Engineer: A tryptophan near the N-terminus marks this site, leading into a helix of mixed hydrophobic and charged residues. The target is a DUF6950 domain-containing protein from unclassified Caudoviricetes, possibly just one domain of it.

The target sequence: MRIDNWNLRFMEVLDWHKEAAVSFDWDPARSENLFNCLTFSNSFVVAVTGRDVYKEHAADLNYDTPLQALKTLKSLGFNSVDQLIGSIFEAKDPNFVIRGDLVMIKSTEDTNSPLHLMVAVADPPFYWTVSSTLGLARGNLRDIIKAYSVE

The starting minibinder, 78 residues long: SMEEELQMIVARFLAGRSIEELEADIKRLEELHRKRLKEYEEGLSKGEEGREAAKEFVEDALFVIAVHKEALEAKKRQ

Co-folded model of the target and the binder:
């Protein structure tokens, strides 16, 4: 269940990411303003629900390289980020996506990685991602592949 | 419309908040709005596209403030 003031919390977290000049890194533990797509999305999941849903499902977000990220996913029984997300969150029709839901997009990081999809955060008509070249970036929801409810 | 859907969703969640909680929320939103407005007015160098995005952030904050104030007034009439 979302917390009562989830929209305010979303806006506060978004503005923090903007002010902190966040960026994508495979090893996000190196600095508080570095994120991979899972740790980035978790910031918003926590804001909207008040719970660390990834931690509740034993999803380990700590890895140093694309290869370690794949090993972590496989150790949990998944071959891709979208399989992990779909095991935790309920899939929904993309036309009913609201602010704070999760969406899958084509990865913008490391073209040699077997991880072809990444998770992003919905903010209709856009989504937010973290990029190694652009920092906090947004794209259009018409380009998403899948959507998931955050409740 | 998407704005109408969001307003209905947010208003439903706010119905459970107390007057004191709504007042505290509005203070936080007004601070967030002030920061977004300052950024927009300072014309932080984002070109024409970046300035339009900053305007969108200000409008979003004003919209959410209005929804919270409406909820507060409704609660006060009960």
């Amino acid at each position: 269940m979302r917390i009562d003031n989830w929209n305010l919390r979303f806006m506060e977290v978004l503005d923090w990411h903007k002010e902190a000049a966040v960026s994508f890194d495979w090893d996000p533990a190196r600095s508080e303003n570095l994120f991979n797509c899972l740790t980035f999305s978790n910031s918003f999941v926590v804001a909207v629900t008040g719970r660390d849903v990834y931690k509740e499902h034993a999803a380990d977000l700590n890895y140093d390289t694309p290869l370690q990220a794949l090993k972590t996913l496989k150790s949990l029984g998944f071959n891709s980020v979208d399989q992990l997300i779909g095991s935790i969150f309920e899939a929904k029709d993309p036309n009913f996506v609201i602010r704070g839901d999760l969406v899958m997009i084509k990865s913008t990081e490391d073209t040699n990685s077997p991880l072809h999809l990444m998770v992003a955060v919905a903010d209709p008509p856009f989504y937010w991602t973290v990029s190694s070249t652009l920092g906090l970036a947004r794209g259009n929801l018409r380009d998403i592949i899948k959507a998931y409810s955050v409740e | 419309s998407m704005e109408e859907e969001l307003q209905m969703i947010v208003a439903r969640f706010l119905a459970g908040r107390s007057i004191e909680e709504l007042e505290a929320d509005i203070k936080r939103l007004e601070e967030l709005h002030r920061k977004r407005l300052k950024e927009y007015e300072e014309g932080l160098s984002k070109g024409e596209e970046g300035r339009e995005a900053a305007k969108e952030f200000v409008e979003d904050a004003l919209f959410v403030i209005a929804v919270h104030k409406e909820a507060l007034e409704a609660k006060k009439r009960q």

Analyst: The structures and the effects on binding all come from computational predictions of the interface, not from measurements. Binder helix 1 covers that tryptophan, target W6. Helix 2 follows the target helix from L8 to K18, and helix 3 reaches target M11, R99, W128 and R138.

Engineer: Each step mutates the running best, beginning with this design. What does F57I do?

Analyst: Binder F57, in helix 3, rests against target K18 and W128. Predicted affinity falls sharply. No reliable binding pose emerges, perhaps because isoleucine lacks the ring's reach and flat surface. F57 stays.

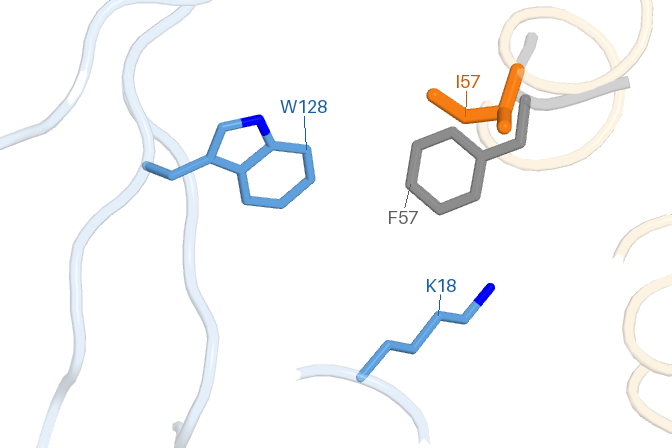
F57I overlaid on the earlier pose, with the old side chain gray, the new one orange, and target K18 and W128 blue. The close-ups each come from a single predicted structure, whose polar contacts are dashed; the discussion ignores those that don't recur across predictions.

Engineer: What about D25T, in helix 2?

Analyst: Binder D25 lies against target L8. The variant ranks far lower and is dropped, its placement uncertain. Threonine branches close to the backbone, which may suit this helix poorly.

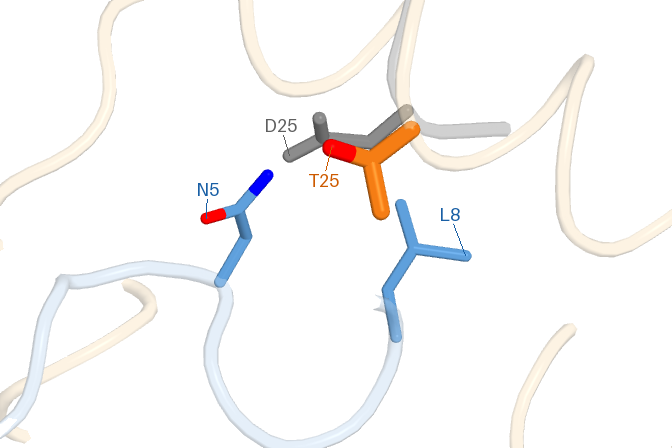
D25T overlaid on the earlier pose, beside target N5 and L8.

Engineer: And D25Y at the same position?

Analyst: This replaces the same contact with target L8, and it is predicted to diminish binding greatly, with no dependable pose. Since both a small and a large neutral residue lose, aspartate's charge may matter, though its contacts show no salt bridge. D25 stays.

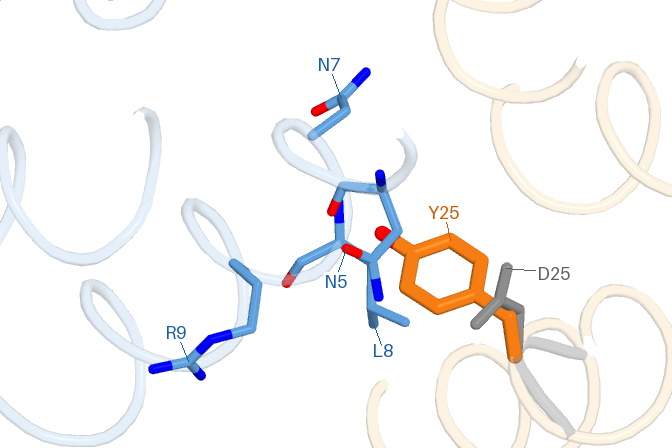
D25Y overlaid on the earlier pose, with target N5, N7, L8 and R9.

Engineer: How does R12K fare?

Analyst: Binder R12, in helix 1, has no consistent target contact. Predicted affinity is essentially unchanged. Lysine also finds no partner and keeps the positive charge, which plausibly explains the tie. The running best keeps R12.

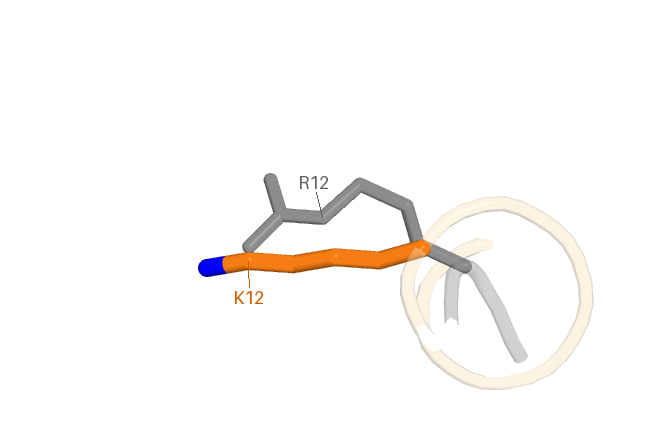
R12K, with no target residue near enough to draw.

Engineer: What happens with L32K, R36I and E39Y together?

Analyst: Along helix 2, L32 touches target M11, E12 and D15, while R36 forms a salt bridge with target D15, and E39 with target K18. Predicted affinity falls steeply. The binder has no clear placement, possibly from losing hydrophobic packing and charge pairs at once. None is kept, and none can be singled out.

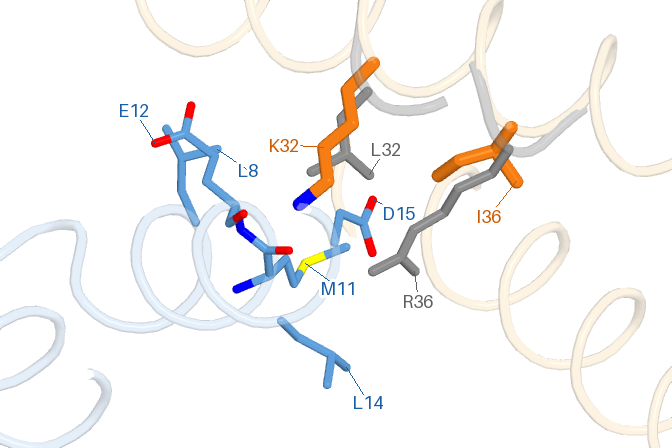
L32K and R36I overlaid on the earlier pose, with target L8, M11, E12, L14 and D15.

Engineer: And I9V, R28H and E39R?

Analyst: I9 in helix 1 meets target I98. In helix 2, R28 lies on target L8 and pairs with E12 near the like-charged R9, while binder E39 pairs with target K18. The combination ranks much lower and is discarded. Its pose is unresolved; mostly neutral histidine and a reversed charge could undo both pairings.

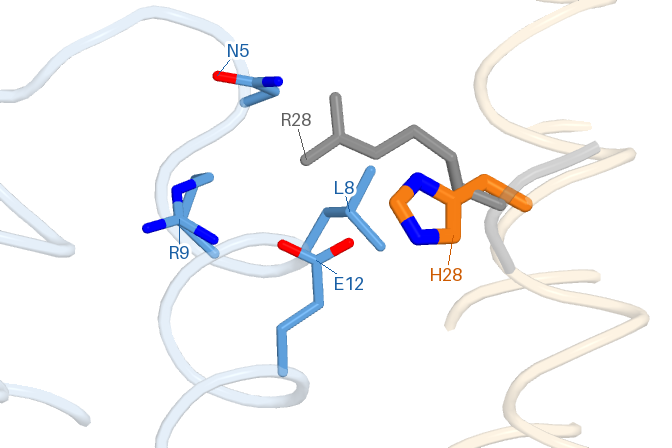
R28H beside target N5, L8, R9 and E12.

Engineer: What does L14F do in helix 1?

Analyst: Binder L14 only grazes target D4. The mutation is predicted to diminish binding severely and is not kept. No trustworthy pose results, and so faint a contact doesn't explain the loss.

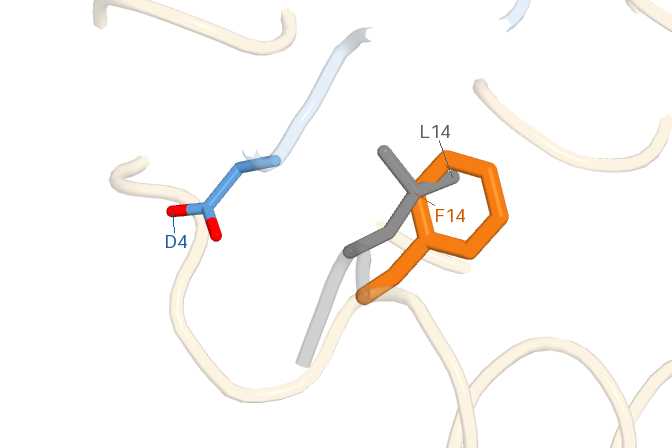
Binder L14F overlaid on the earlier pose, near target D4.

Engineer: What about R36I alone?

Analyst: Binder R36 lies against target D15 and pairs with its charge. Predicted affinity falls a long way, with no settled pose. Isoleucine cannot complement a carboxylate, so the lost salt bridge is a likely cause. R36 stays.

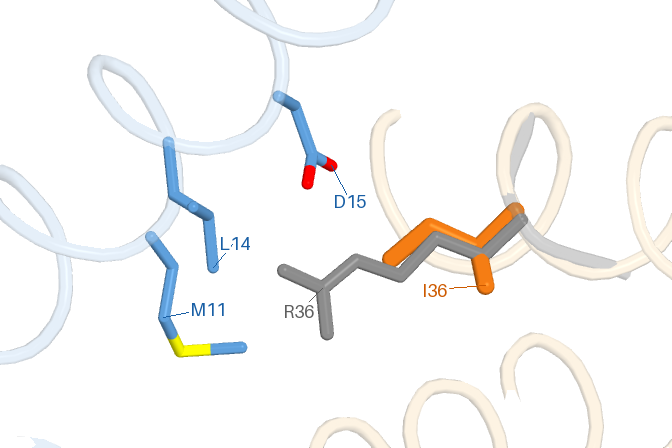
R36I overlaid on the earlier pose, with target M11, L14 and D15.

Engineer: How do V10A, R17K and E56R fare?

Analyst: V10 in helix 1 contacts target W6 and N7, R17 in the following loop contacts target D4 and N5, and E56 in helix 3 pairs with target R138. The variant ranks far lower and is set aside. It docks unreliably, perhaps because arginine would face arginine, though reduced packing could also contribute.

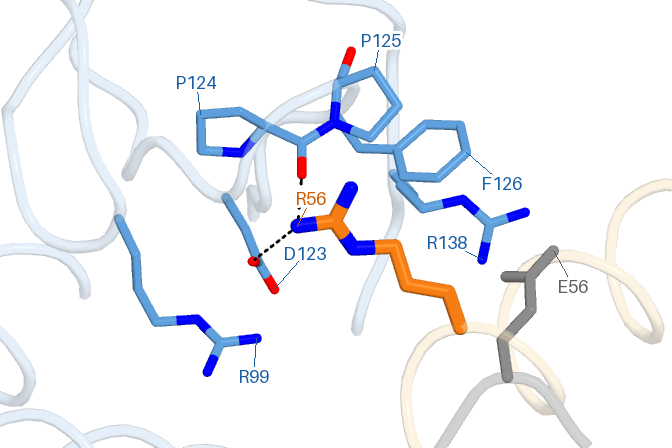
E56R among target R99, D123, P124, P125, F126 and R138.

Engineer: Suppose helix 2 takes L29N, R36S and E39L.

Analyst: Binder L29 covers target L8 and M11, and the other two bridge to target D15 and K18. These mutations are predicted to diminish binding heavily, leaving the pose in doubt. A polar amide over hydrophobic residues and the removal of charged partners could each hurt. The running best is unchanged.

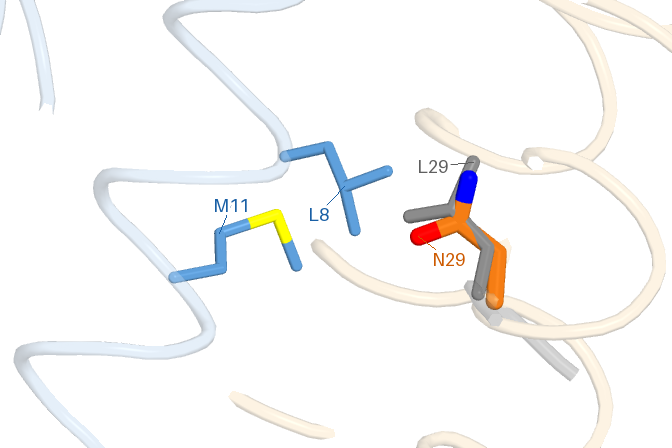
L29N overlaid on the earlier pose, beside target L8 and M11.

Engineer: What about L14H, R17K and K46Y?

Analyst: Binder L14 brushes target D4, R17 rests on target D4 and N5, and K46, in a loop, has no steady partner. Predicted affinity falls sharply, so all are dropped. There is no convincing pose, and the contacts don't identify a cause.

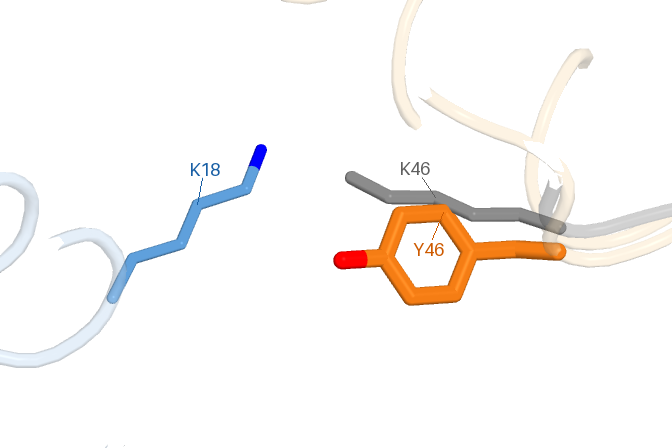
K46Y overlaid on the earlier pose, near target K18.

Engineer: And R17L, R36N and V64N?

Analyst: The arginines meet target D4, N5 and D15, while V64 in helix 3 touches target M11. This step ranks much lower and is rejected. The binder sits differently, with L17 skimming target N7, N36 target K18, and N64 target P124, P125 and F126. These glancing contacts probably cannot replace the original ones.

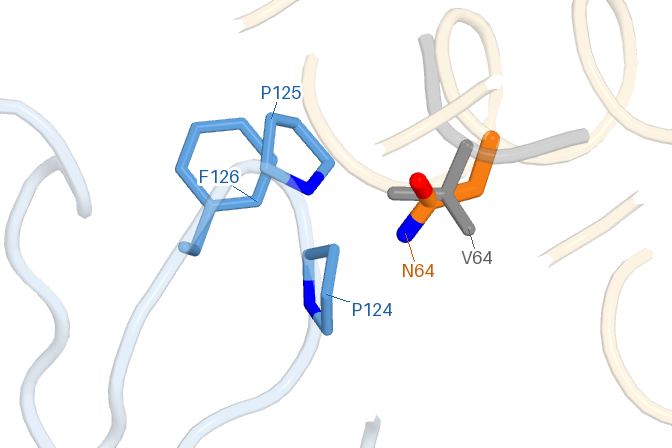
V64N near target P124, P125 and F126, with the old binder overlaid on the new pose.

Engineer: What comes of F13Y, L29F and R36K?

Analyst: F13 in helix 1 lies against target R2, D4 and W6. L29 covers target L8 and M11, and R36 pairs with target D15. Predicted affinity falls greatly, with no reliable pose, and none is retained. Crowding at 29 or shorter reach at 36 might be responsible, but the effects aren't separated.

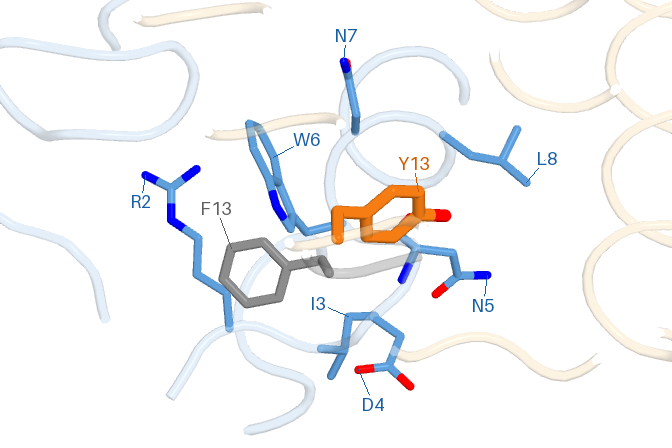
F13Y overlaid on the earlier pose, with target R2, I3, D4, N5, W6, N7 and L8.

Engineer: How about I9V, K35Y and E39N?

Analyst: Binder I9 contacts target I98, K35 in helix 2 just reaches target E19, and E39 pairs with target K18. The variant ranks far lower and cannot be placed with confidence. Removing charges opposite a charged helix may contribute. The starting design remains the running best.

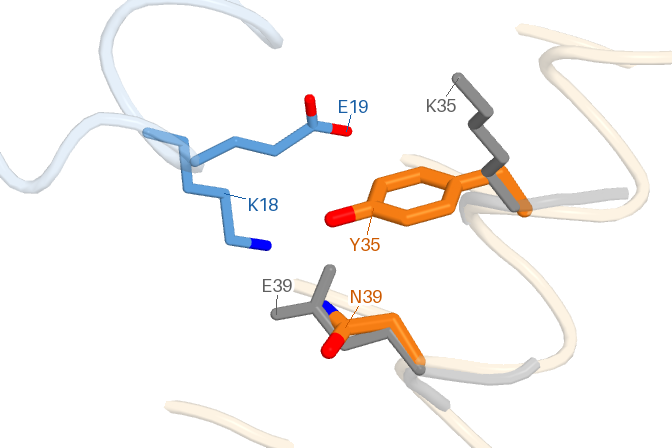
K35Y and E39N overlaid on the earlier pose, beside target K18 and E19.

Engineer: What does R17G do?

Analyst: This loop arginine rests on target D4 and N5. The mutation is predicted to diminish binding substantially. Glycine hardly reaches D4, and the pose shifts: binder V10 loses target N7, and F13 loses target R2 and D4. Binder K35 gains a bridge to target D15, and R36 reaches target K18 and E19, apparently without compensating. R17 may steady this end of the interface, and it stays.

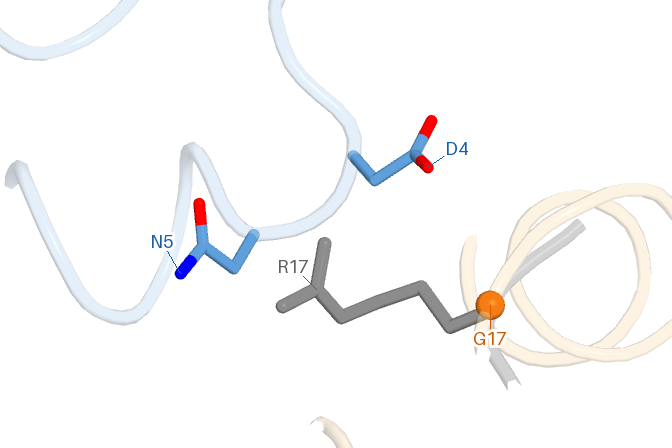
R17G beside target D4 and N5.

Engineer: What happens with I9L, F13Y and A61V?

Analyst: Binder I9 contacts target I98, F13 contacts target R2, D4 and W6, and A61 in helix 3 grazes target M11. Predicted affinity rises sharply, making this the running best. L9 only brushes target W6 and N7, Y13 keeps target R2 and W6, and V61 now presses against target M11.

Salt bridges appear from binder K35, R36 and E49 to target D15, E19 and R138, respectively, while binder V10, R17 and L32 lose packing against target N7, D4 and E12. Valine's extra methyl groups may fill space beside the methionine, but this step doesn't isolate any mutation.

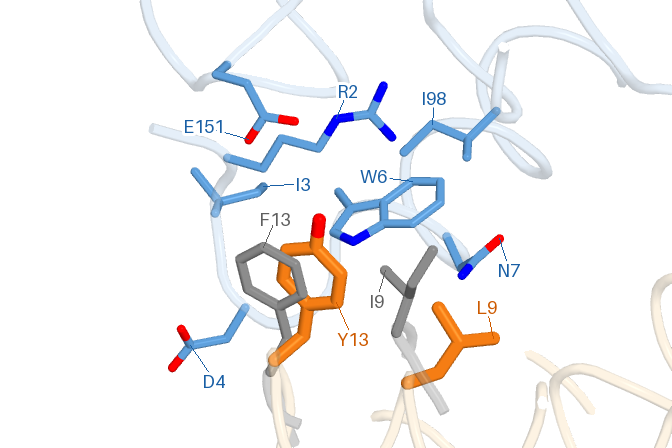
F13Y and I9L with target R2, I3, D4, W6, N7, I98 and E151.

Engineer: And L9I, restoring the original residue there?

Analyst: Binder L9 lightly touches target W6 and N7. The variant ranks about the same, so L9 stays. Isoleucine skims target N7, and binder R17 regains target D4. The previous gain therefore probably comes from F13Y, A61V or both.

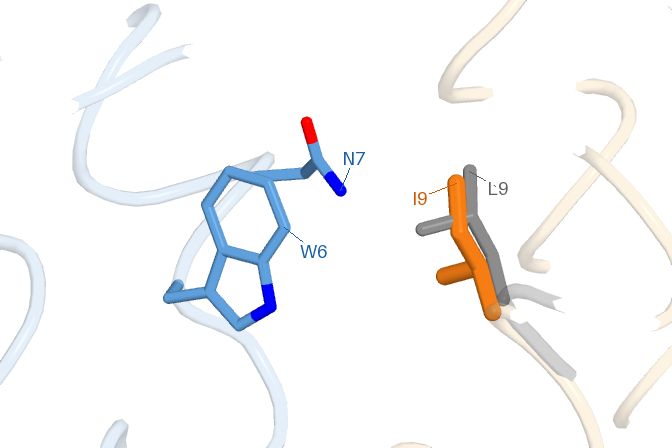
L9I beside target W6 and N7.

Engineer: What does R12K do in this background?

Analyst: Binder R12 now grazes target E151. The mutation is predicted to boost binding and is carried forward. K12 has no steady target contact, but binder R17 regains target D4, and V64 gains packing against target M11 as binder D60 loses it. Since the same mutation was neutral earlier, the benefit seems indirect and dependent on context.

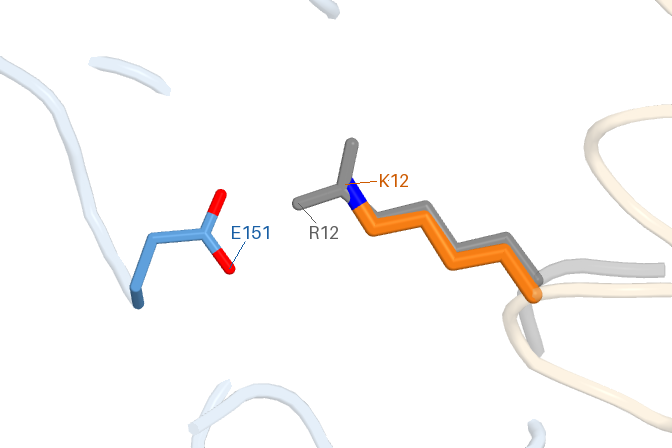
R12K near target E151.

Engineer: Which design is best overall?

Analyst: The one carrying I9L, R12K, F13Y and A61V, which ranks far higher than the start and has a confidently predicted interface.

Its sequence: SMEEELQMLVAKYLAGRSIEELEADIKRLEELHRKRLKEYEEGLSKGEEGREAAKEFVEDVLFVIAVHKEALEAKKRQ

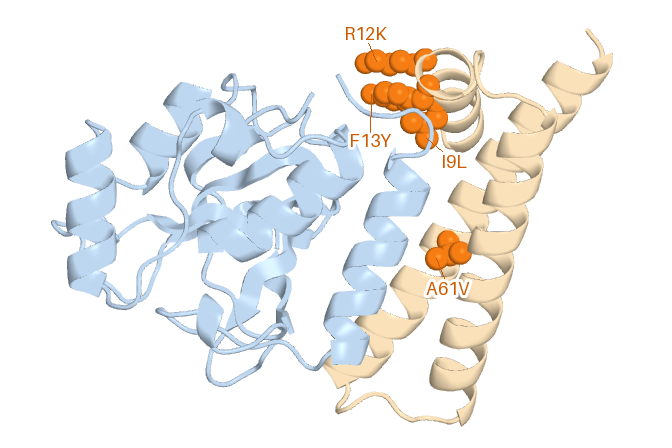
The whole final complex, with the target pale blue, the binder pale orange, and side chains that differ from the start as orange spheres.

Engineer: So what does this target want from a binder?

Analyst: The predictions favor a hydrophobic center, with binder L29 on target L8 and binder L32, F57, V61 and V64 around target M11. At one end, they favor an aromatic residue at binder 13 against target R2 and W6, arginine at 17 against target D4 and N5, and aspartate at 25 beside target L8.

Around that center they favor complementary charges. Positive binder R28, K35 and R36 face target E12, D15 and E19, while negative binder E49 and E56 meet target R138, and D60 meets target R99.

The clearest mutations to avoid are F57I, D25T, D25Y, L14F, R36I and R17G, each of which sharply lowers the starting design's predicted affinity on its own. Polar residues in the center and reversed charges around it also look unfavorable, though that evidence comes only from combined mutations.